# Designing a nanobody against a putative pre-16S rRNA nuclease

The target is a putative pre-16S rRNA nuclease from the Parcubacteria group.

Target sequence: MNLLAVDFGEKNIGLAFCDTEIKLPLSLESLRVETEEQALQEISETIKSRNIELAVFGLPLNFEFKETKQSQKTRDFAAKLEEKLGVKIYFINEVLSSLLASRLKESSKNTHSSSALLLLEDYLDKLEEQAK

Starting nanobody, numbered sequentially: EVQLQASGGGLVQPGGSLRLSCAASGITVRTYFMSWYRQAPGKQREVVATIYTNGDTWYQDSVEGRFTISRDMAKNTVYLQMNSLKPEDTAVYFCNARDIDYEGPQYWGQGTQVTVSS

Here is the predicted structure of the unmutated complex.
């Protein structure tokens, strides 16, 4: 099963890929976009070319687990991808994720695609736990 | 069946302490994000503390420094140590377990009443 993790932002989008049969997650080149339509087109091309079956998004909820403006934008964007391509969407609550833990470490620097990789790794850990 | 059993509430004077317990069955506290919520009369339920699967913790500003969330893996139990209690801490307290998956399962315990009154 081919997975794409997406660290969604207005101008910079991080991407990471994994084939769940190989279980070797890879950072992909980040996208810099000017518009949402450009983001939609470029991510759609990645989904098609890599035969992605599931797209993993981080939802930036607040610490009270409530929606924010950015989390609503993320949900809206993911819904457009699903409608356009039929790709399945999985949301990770970012305040519970390894991505938040990495950002709280002041010595750590995250690229957009390394952030996507952390989200992907959280999803893969969840799959391993469910298989037990 | 998943069950969260919250206990340890009671009546205490301002400045006092209580320890709440949440015994879990049907899930393991290791793999879930465990939180304590509270609901004062006429208010919406609010989260006061969370312990992450890796053991890291988060606290609402109004309780930081006074409350400590912890867990005991062997007893499959989460605790909330509440010190320096104030009348505004009066509420029904609930434990909660949630998955990292936004659409994943979420479980609630029965509430335990905490009353801080002179």
């Amino acid at each position: 099963m081919n997975l794409l993790a997406v660290d969604f932002g207005e101008k910079n989008i991080g991407l990471a890929f994994c084939d769940t049969e190989i279980k070797l997650p890879l950072s992909l080149e980040s996208l810099r976009v000017e518009t949402e339509e450009q983001a939609l087109q470029e991510i759609s091309e990645t989904i098609k070319s890599r035969n992605i079956e599931l797209a993993v998004f981080g939802l930036p909820l607040n610490f009270e687990f409530k929606e924010t403006k950015q989390s609503q934008k993320t949900r809206d964007f993911a819904a457009k991808l699903e409608e356009k391509l039929g790709v399945k969407i999985y949301f990770i609550n970012e305040v519970l994720s390894s991505l938040l833990a990495s950002r709280l470490k002041e010595s750590s620097k995250n690229t957009h695609s390394s952030s996507a990789l952390l989200l992907l790794e959280d999803y893969l850990d969840k799959l391993e736990e469910q298989a037990k | 069946e998943v069950q969260l059993q919250a206990s340890g509430g009671g009546l205490v004077q301002p400045g006092g302490s209580l320890r709440l317990s949440c015994a879990a069955s049907g899930i393991t506290v290791r793999t879930y994000f465990m939180s304590w919520y509270r609901q004062a009369p006429g208010k919406q339920r609010e989260v006061v503390a969370t312990i992450y699967t890796n053991g890291d913790t988060w606290y609402q500003d109004s309780v930081e420094g006074r409350f400590t969330i912890s867990r005991d893996m062997a007893k499959n139990t989460v605790y909330l140590q509440m010190n320096s209690l104030k009348p505004e801490d009066t509420a029904v307290y609930f434990c909660n377990a949630r998955d990292i998956d936004y659409e994943g399962p979420q479980y609630w315990g029965q509430g335990t009443q905490v009353t801080v009154s002179s």

Every structure here, and every gain, loss or tie, is computed rather than measured.

## 1. p.Ser35Asn

The starting nanobody has no reliable pose, so Ser35 in CDR1 has no assignable contacts. Does a larger polar side chain help?

Result: The variant ranks worse and is dropped. Its pose is also uncertain, leaving no contacts to explain why.

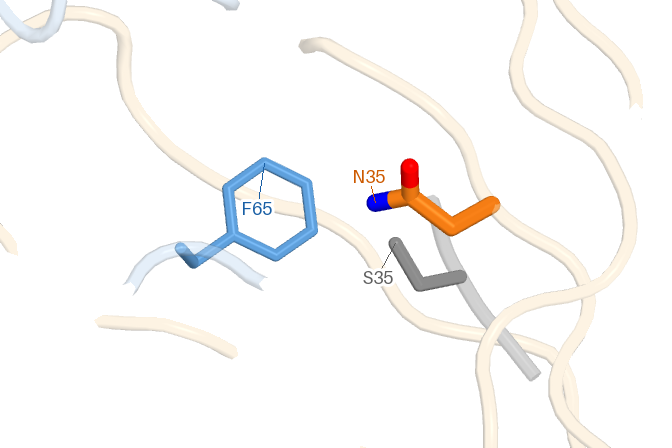
Close-up of p.Ser35Asn near target Phe65, with the old side chain gray, the new one orange and target residues blue. Dashes in these pictures mark polar contacts in a single prediction; the discussion ignores those that don't recur across predictions.

## 2. p.Trp58Leu

Trp58 in CDR2 likewise has no known partner. What happens when its broad ring becomes a compact, branched side chain?

Result: Predicted affinity is far higher, and this variant becomes the baseline. A credible pose emerges, with Leu58 against target Phe63 and Leu96. Leucine may fit a hydrophobic patch that tryptophan crowds.

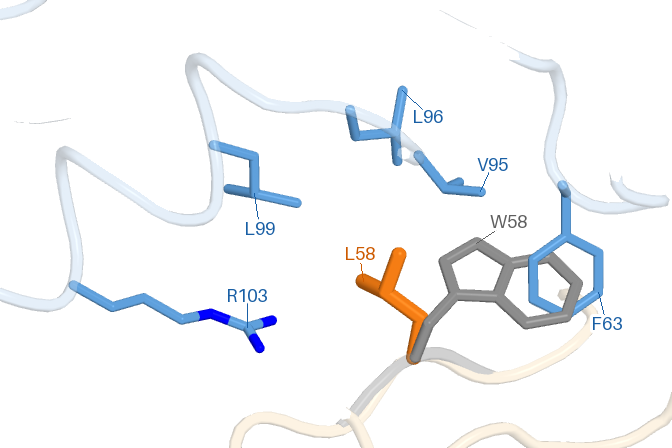
p.Trp58Leu in superimposed binders, with target Phe63, Leu96 and Leu99.

## 3. p.Leu58Pro/Asp99Tyr/Ile100Leu/Tyr102Phe

Besides Leu58, this alters CDR3. There Asp99 forms a salt bridge with target Lys126, and Ile100 lies against target Ile92, Asp122 and Lys126. Tyr102 covers target Leu59, Leu61 and Arg75, hydrogen-bonds to target Glu67 and pairs backbones with target Phe91. How does the combination fare?

Result: It ranks far worse and is discarded. The pose becomes unreliable. Proline may distort the binder's strand, and phenylalanine lacks tyrosine's hydroxyl, but neither effect is isolated.

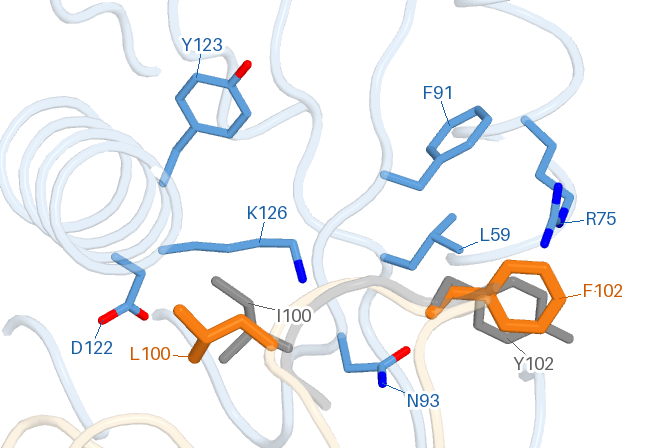
p.Ile100Leu/Tyr102Phe overlaid on the baseline pose, with target Leu59, Phe91, Asn93 and Lys126.

## 4. p.Arg98Met

Arg98 in CDR3 rests against target Phe65. Can a long, uncharged side chain do the same job?

Result: Predicted binding is greatly reduced, so Arg98 stays. No dependable pose remains. Arginine's flat, charged tip may favor the aromatic ring or help shape CDR3.

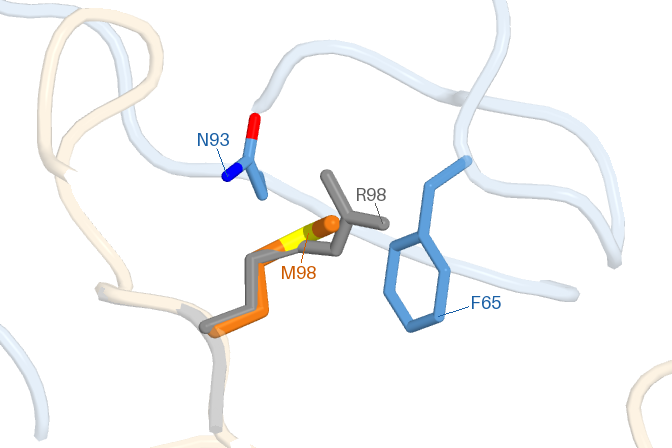
p.Arg98Met with target Phe65 and Asn93.

## 5. p.Asp56Leu

Asp56 in CDR2 makes no lasting contact with the target. Does swapping its charge for a hydrophobic group matter?

Result: The substitution is predicted to be beneficial and joins the baseline. Leu56 only grazes target Val95, Leu100 and Arg103, but binder Tyr52 now meets target Phe65 and binder Leu58 reaches target Leu99. Removing a carboxylate probably lets CDR2 settle against this largely nonpolar surface.

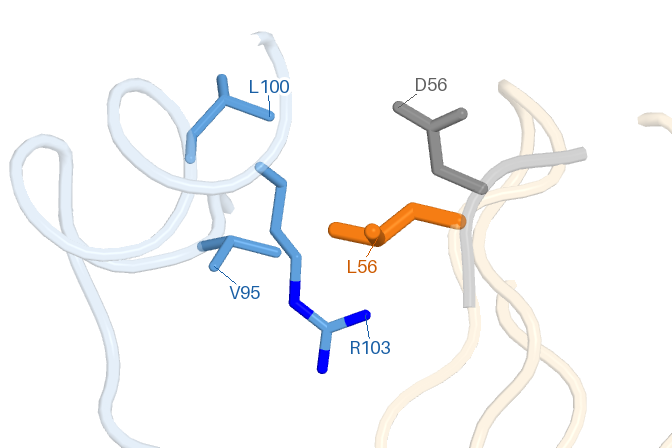
p.Asp56Leu with target Val95, Leu100 and Arg103.

## 6. p.Arg30Asn

Arg30 in CDR1 forms salt bridges with Asp125 and Glu129 on a target helix. What does a shorter, neutral residue do here?

Result: Predicted affinity is lower, and Arg30 is kept. Asn30 finds no stable partner, and binder Leu58 loses target Leu99. The acidic patch appears to favor a long, positive side chain.

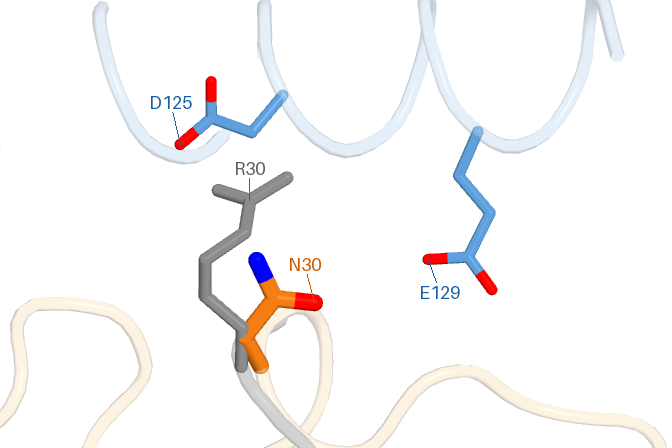
p.Arg30Asn with target Asp125 and Glu129.

## 7. p.Asp101Phe

Asp101 in CDR3 touches and hydrogen-bonds to target Tyr90. How does an aromatic ring compare?

Result: Predicted binding is essentially unchanged, and the baseline stands. Phe101 instead contacts target Ile92, Tyr123 and Lys126, which binder Thr31 and Tyr32 also approach at the lysine. New packing may simply offset the lost hydrogen bond.

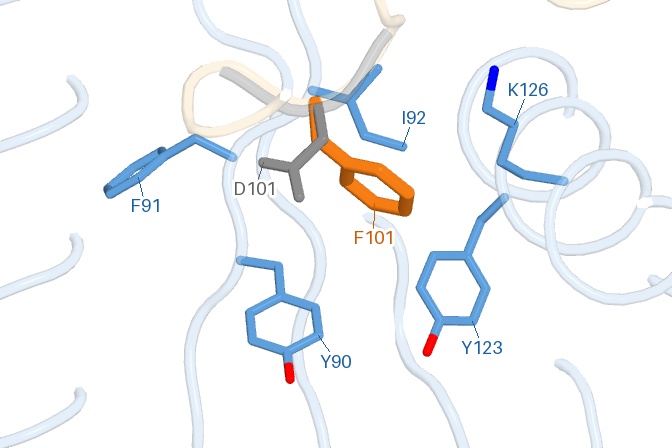
p.Asp101Phe with target Tyr90, Ile92, Tyr123 and Lys126.

## 8. p.Ile100Phe

Binder Ile100 nestles among target Ile92, Asp122 and Lys126, its backbone paired with target Asn93. What follows from enlarging it?

Result: The substitution is predicted to be strongly deleterious and is rejected. Phe100 keeps those contacts and adds target Tyr123, while binder Tyr102 gains a hydrogen bond to target Arg75. However, binder Arg30 loses its salt bridge to target Glu129. The ring may be too bulky, nudging the binder off the helix.

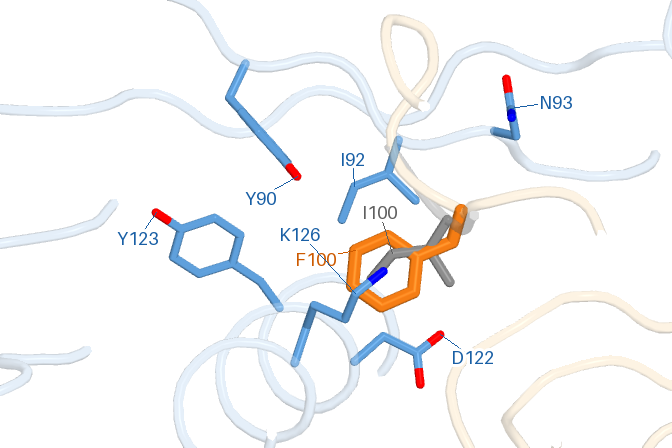
p.Ile100Phe with target Ile92, Asp122, Tyr123 and Lys126.

## 9. p.Thr28Arg/Phe33Tyr/Asp99Tyr/Tyr102Leu

In CDR1, Thr28 hydrogen-bonds to target Glu129, and Phe33 contacts target Phe65 and Asn93. In CDR3, Asp99 pairs with target Lys126, and Tyr102 spans the target's strands. What is the net effect of replacing them?

Result: This variant ranks far worse and is set aside. Arg28 gains a salt bridge to target Glu129, but Tyr33 leaves target Phe65 and Tyr99 merely leans on target Lys126. Leu102 retains only target Leu59 and Asn93. That shrunken footprint is a plausible cause, though not a separable one.

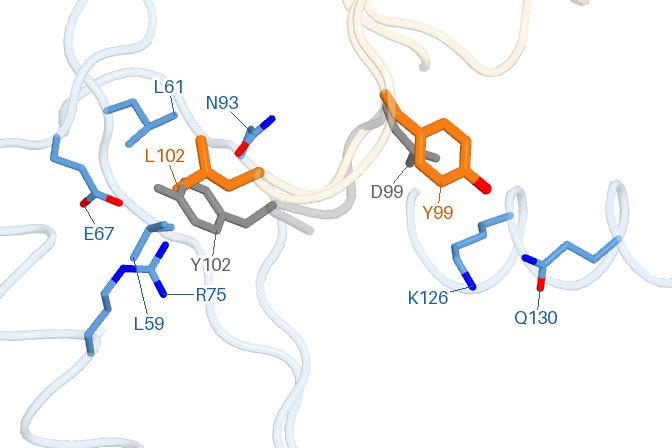
p.Asp99Tyr/Tyr102Leu with target Leu59, Asn93 and Lys126.

## 10. p.Leu58Phe/Arg98Lys/Asp101Leu/Tyr102Thr

Binder Leu58 contacts target Phe63 and Leu99, while binder Arg98, Asp101 and Tyr102 engage target Phe65, Tyr90 and the neighboring strands, respectively. How do these substitutions play out together?

Result: Predicted affinity is much lower, and none is kept. Phe58 loses target Leu99, Lys98 holds target Phe65, and Leu101 moves to target Tyr123 and Lys126. Thr102 hydrogen-bonds to target Phe91 and Asn93 but covers less surface. Binder Thr50 and Tyr52 also release target Phe65, so the cost may be spread widely.

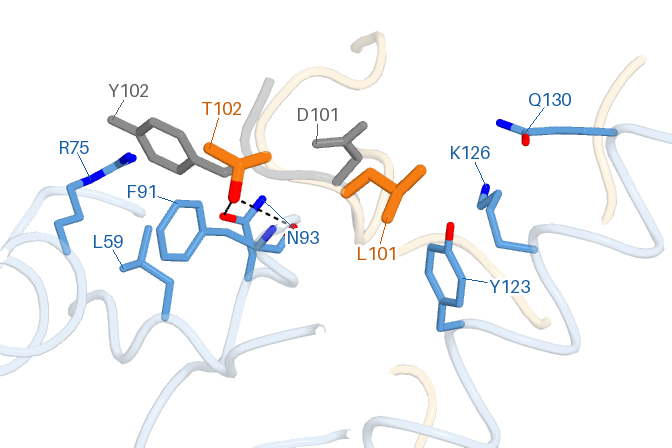
p.Asp101Leu/Tyr102Thr with target Phe91, Asn93, Tyr123 and Lys126.

## 11. p.Phe33Ser/Leu56Ile/Tyr59Lys/Ile100Leu

Binder Phe33 sits on target Phe65 and Asn93, and binder Ile100 against target Ile92. In CDR2, Leu56 skims target Leu100 and Tyr59 brushes target Phe63. Where does this set land?

Result: Predicted binding is reduced, leaving the baseline in place. Ile56 settles on target Leu100, while binder Lys59 and Leu100 keep their predecessors' contacts. Ser33 has no persistent partner, and binder Asp101 loses its hydrogen bond to target Tyr90. The missing ring at position 33 is a likely but unproven cause.

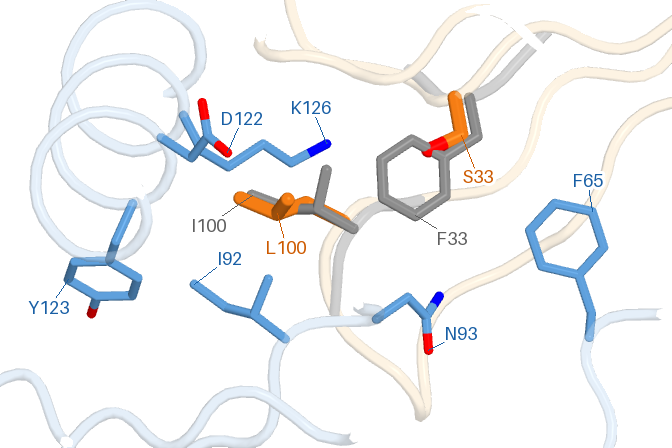
p.Phe33Ser/Ile100Leu with target Phe65, Ile92 and Asn93.

## 12. p.Ser35Arg

In the current pose, binder Ser35 lies just within reach of target Phe65. What does a long, charged side chain do there?

Result: The variant ranks far worse, so serine remains. Arg35 contacts target Phe65 and hydrogen-bonds to the backbone of target Phe63, but binder Thr50 loses target Phe65. Since asparagine also ranks worse here, space is probably limited.

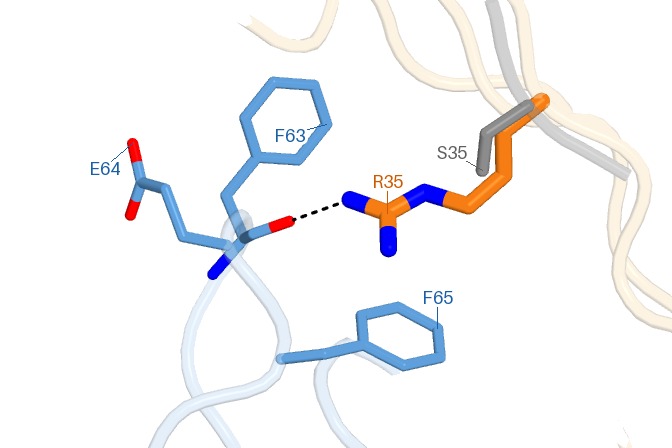
p.Ser35Arg with target Phe63, Glu64 and Phe65.

## 13. p.Tyr59Met

Binder Tyr59 has only a glancing contact with target Phe63. Does a flexible side chain change the picture?

Result: The substitution is predicted to be neutral and is not adopted. Met59 hydrogen-bonds to target Arg103 through its backbone, suggesting that the side chain contributes little.

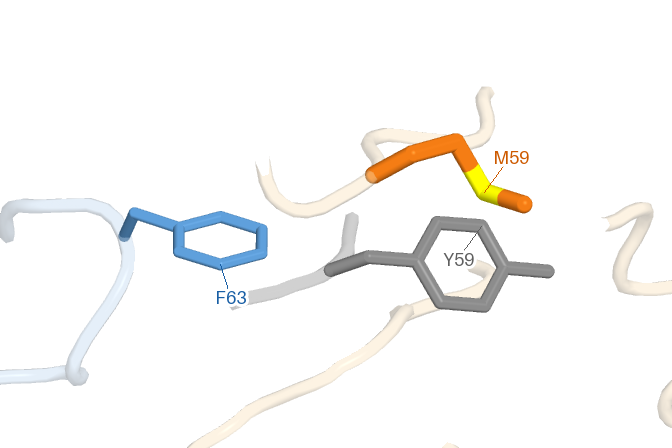
p.Tyr59Met with target Phe63.

## 14. p.Phe33Trp

Binder Phe33 contacts target Phe65 and Asn93. How does a larger aromatic ring fare in its place?

Result: Predicted binding is improved, giving a new baseline. Trp33 adds target Leu61, Glu94 and Val95. Binder Tyr37 and Val47 now meet target Phe65, and binder Thr53 reaches target Asp122, although binder Tyr52 and Tyr102 give up some packing. The indole probably fills the space between the target's loop and strands more completely.

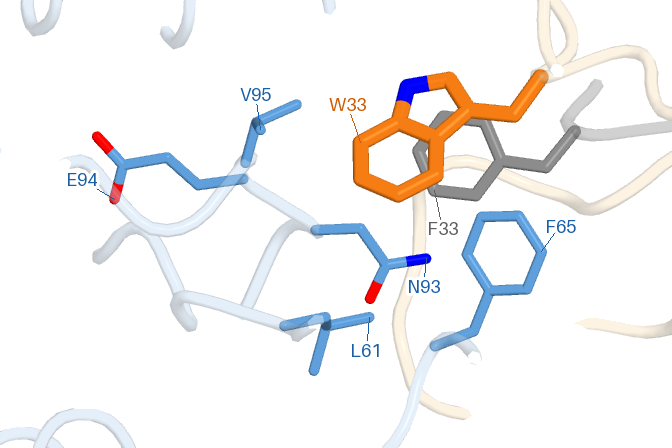
p.Phe33Trp with target Leu61, Phe65, Asn93, Glu94 and Val95.

## 15. p.Ile100Leu

Binder Ile100 still contacts target Ile92, Asp122 and Lys126. What does moving its branch point do, with nothing else altered?

Result: The variant ranks about the same, and isoleucine stays. Binder Leu100 keeps the backbone bonds to target Asn93 but loses target Lys126, and binder Tyr102 no longer pairs with target Phe91. Either isomer seems to fit, unlike phenylalanine.

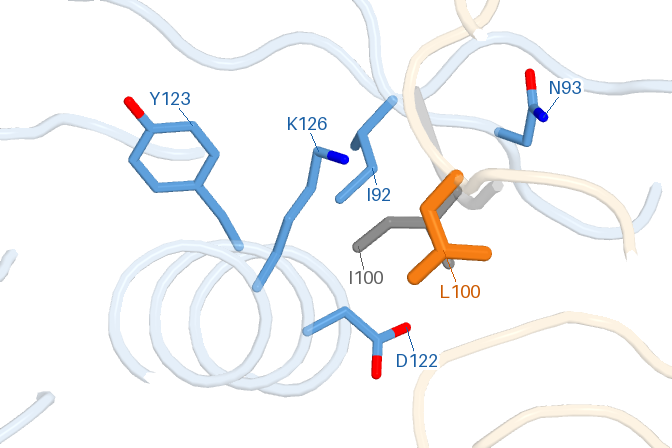
p.Ile100Leu with target Ile92, Asn93, Asp122 and Lys126.

## 16. p.Val29Ile/Tyr59Phe/Asp99Tyr/Ile100Leu

Val29 in CDR1 has no regular target partner, and binder Tyr59 now bonds to target Arg103 through its backbone. Binder Asp99 forms its salt bridge with target Lys126, beside Ile100. What do these substitutions yield together?

Result: Predicted affinity is higher, and all are carried forward. Binder Ile29, Phe59 and Leu100 behave like their predecessors. Tyr99 gives up the salt bridge, binder Arg30 loses its own to target Asp125, and binder Trp33 leaves target Val95. Binder Asp101 and Tyr102 gain backbone hydrogen bonds to target Asn93. CDR3 may sit better along that strand, but no single substitution can be credited.

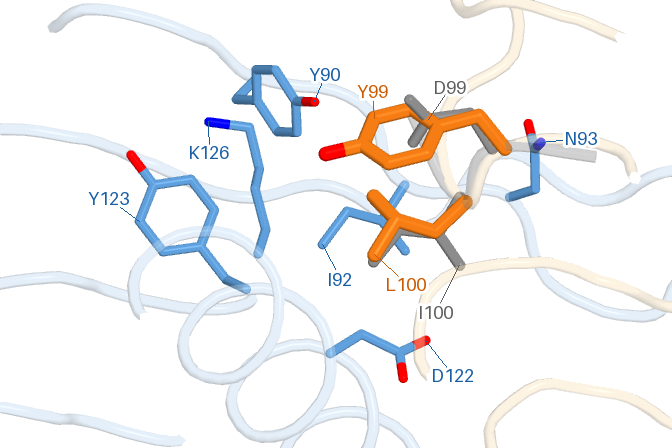
p.Asp99Tyr/Ile100Leu with target Ile92, Asn93, Asp122 and Lys126.

## The resulting nanobody

Variant 16 is the best overall, ranking far better than the start, with a confidently predicted interface. It carries p.Val29Ile/Phe33Trp/Asp56Leu/Trp58Leu/Tyr59Phe/Asp99Tyr/Ile100Leu.

Final sequence: EVQLQASGGGLVQPGGSLRLSCAASGITIRTYWMSWYRQAPGKQREVVATIYTNGLTLFQDSVEGRFTISRDMAKNTVYLQMNSLKPEDTAVYFCNARYLDYEGPQYWGQGTQVTVSS

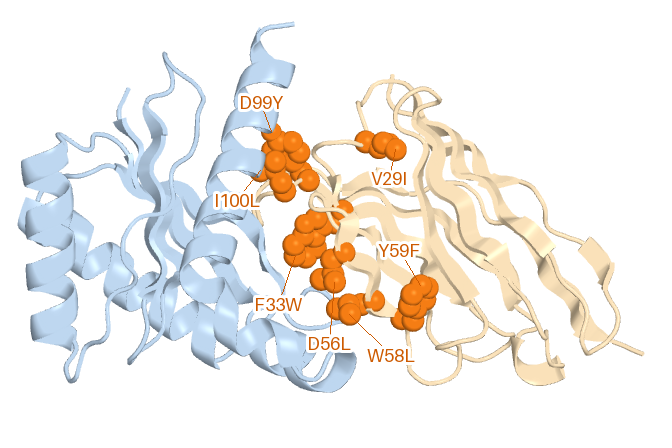
The final complex, with the target pale blue, the binder pale orange and substituted side chains as orange spheres.

## What this target wants

The predictions favor enclosing target Phe65 with tryptophan at binder position 33, arginine at 98 and a small serine at 35, supported by binder Tyr37, Val47 and Thr50. Leucines at binder positions 56 and 58 suit the hydrophobic surface formed by target Phe63, Leu99 and Leu100.

They also favor a CDR3 backbone hydrogen-bonded to target Asn93, with isoleucine or leucine at binder position 100. Binder Tyr102 appears worth keeping, since every variant replacing it ranks far worse, though always alongside other substitutions. Arginine is preferred to asparagine at binder position 30, facing target Asp125. Binder positions 59 and 101 seem more tolerant, and Asp99's salt bridge appears dispensable.

The predictions argue against larger residues at binder position 35, tryptophan at 58, methionine at 98 and phenylalanine at 100. Extra contacts do not guarantee higher predicted affinity when they come at a neighbor's expense.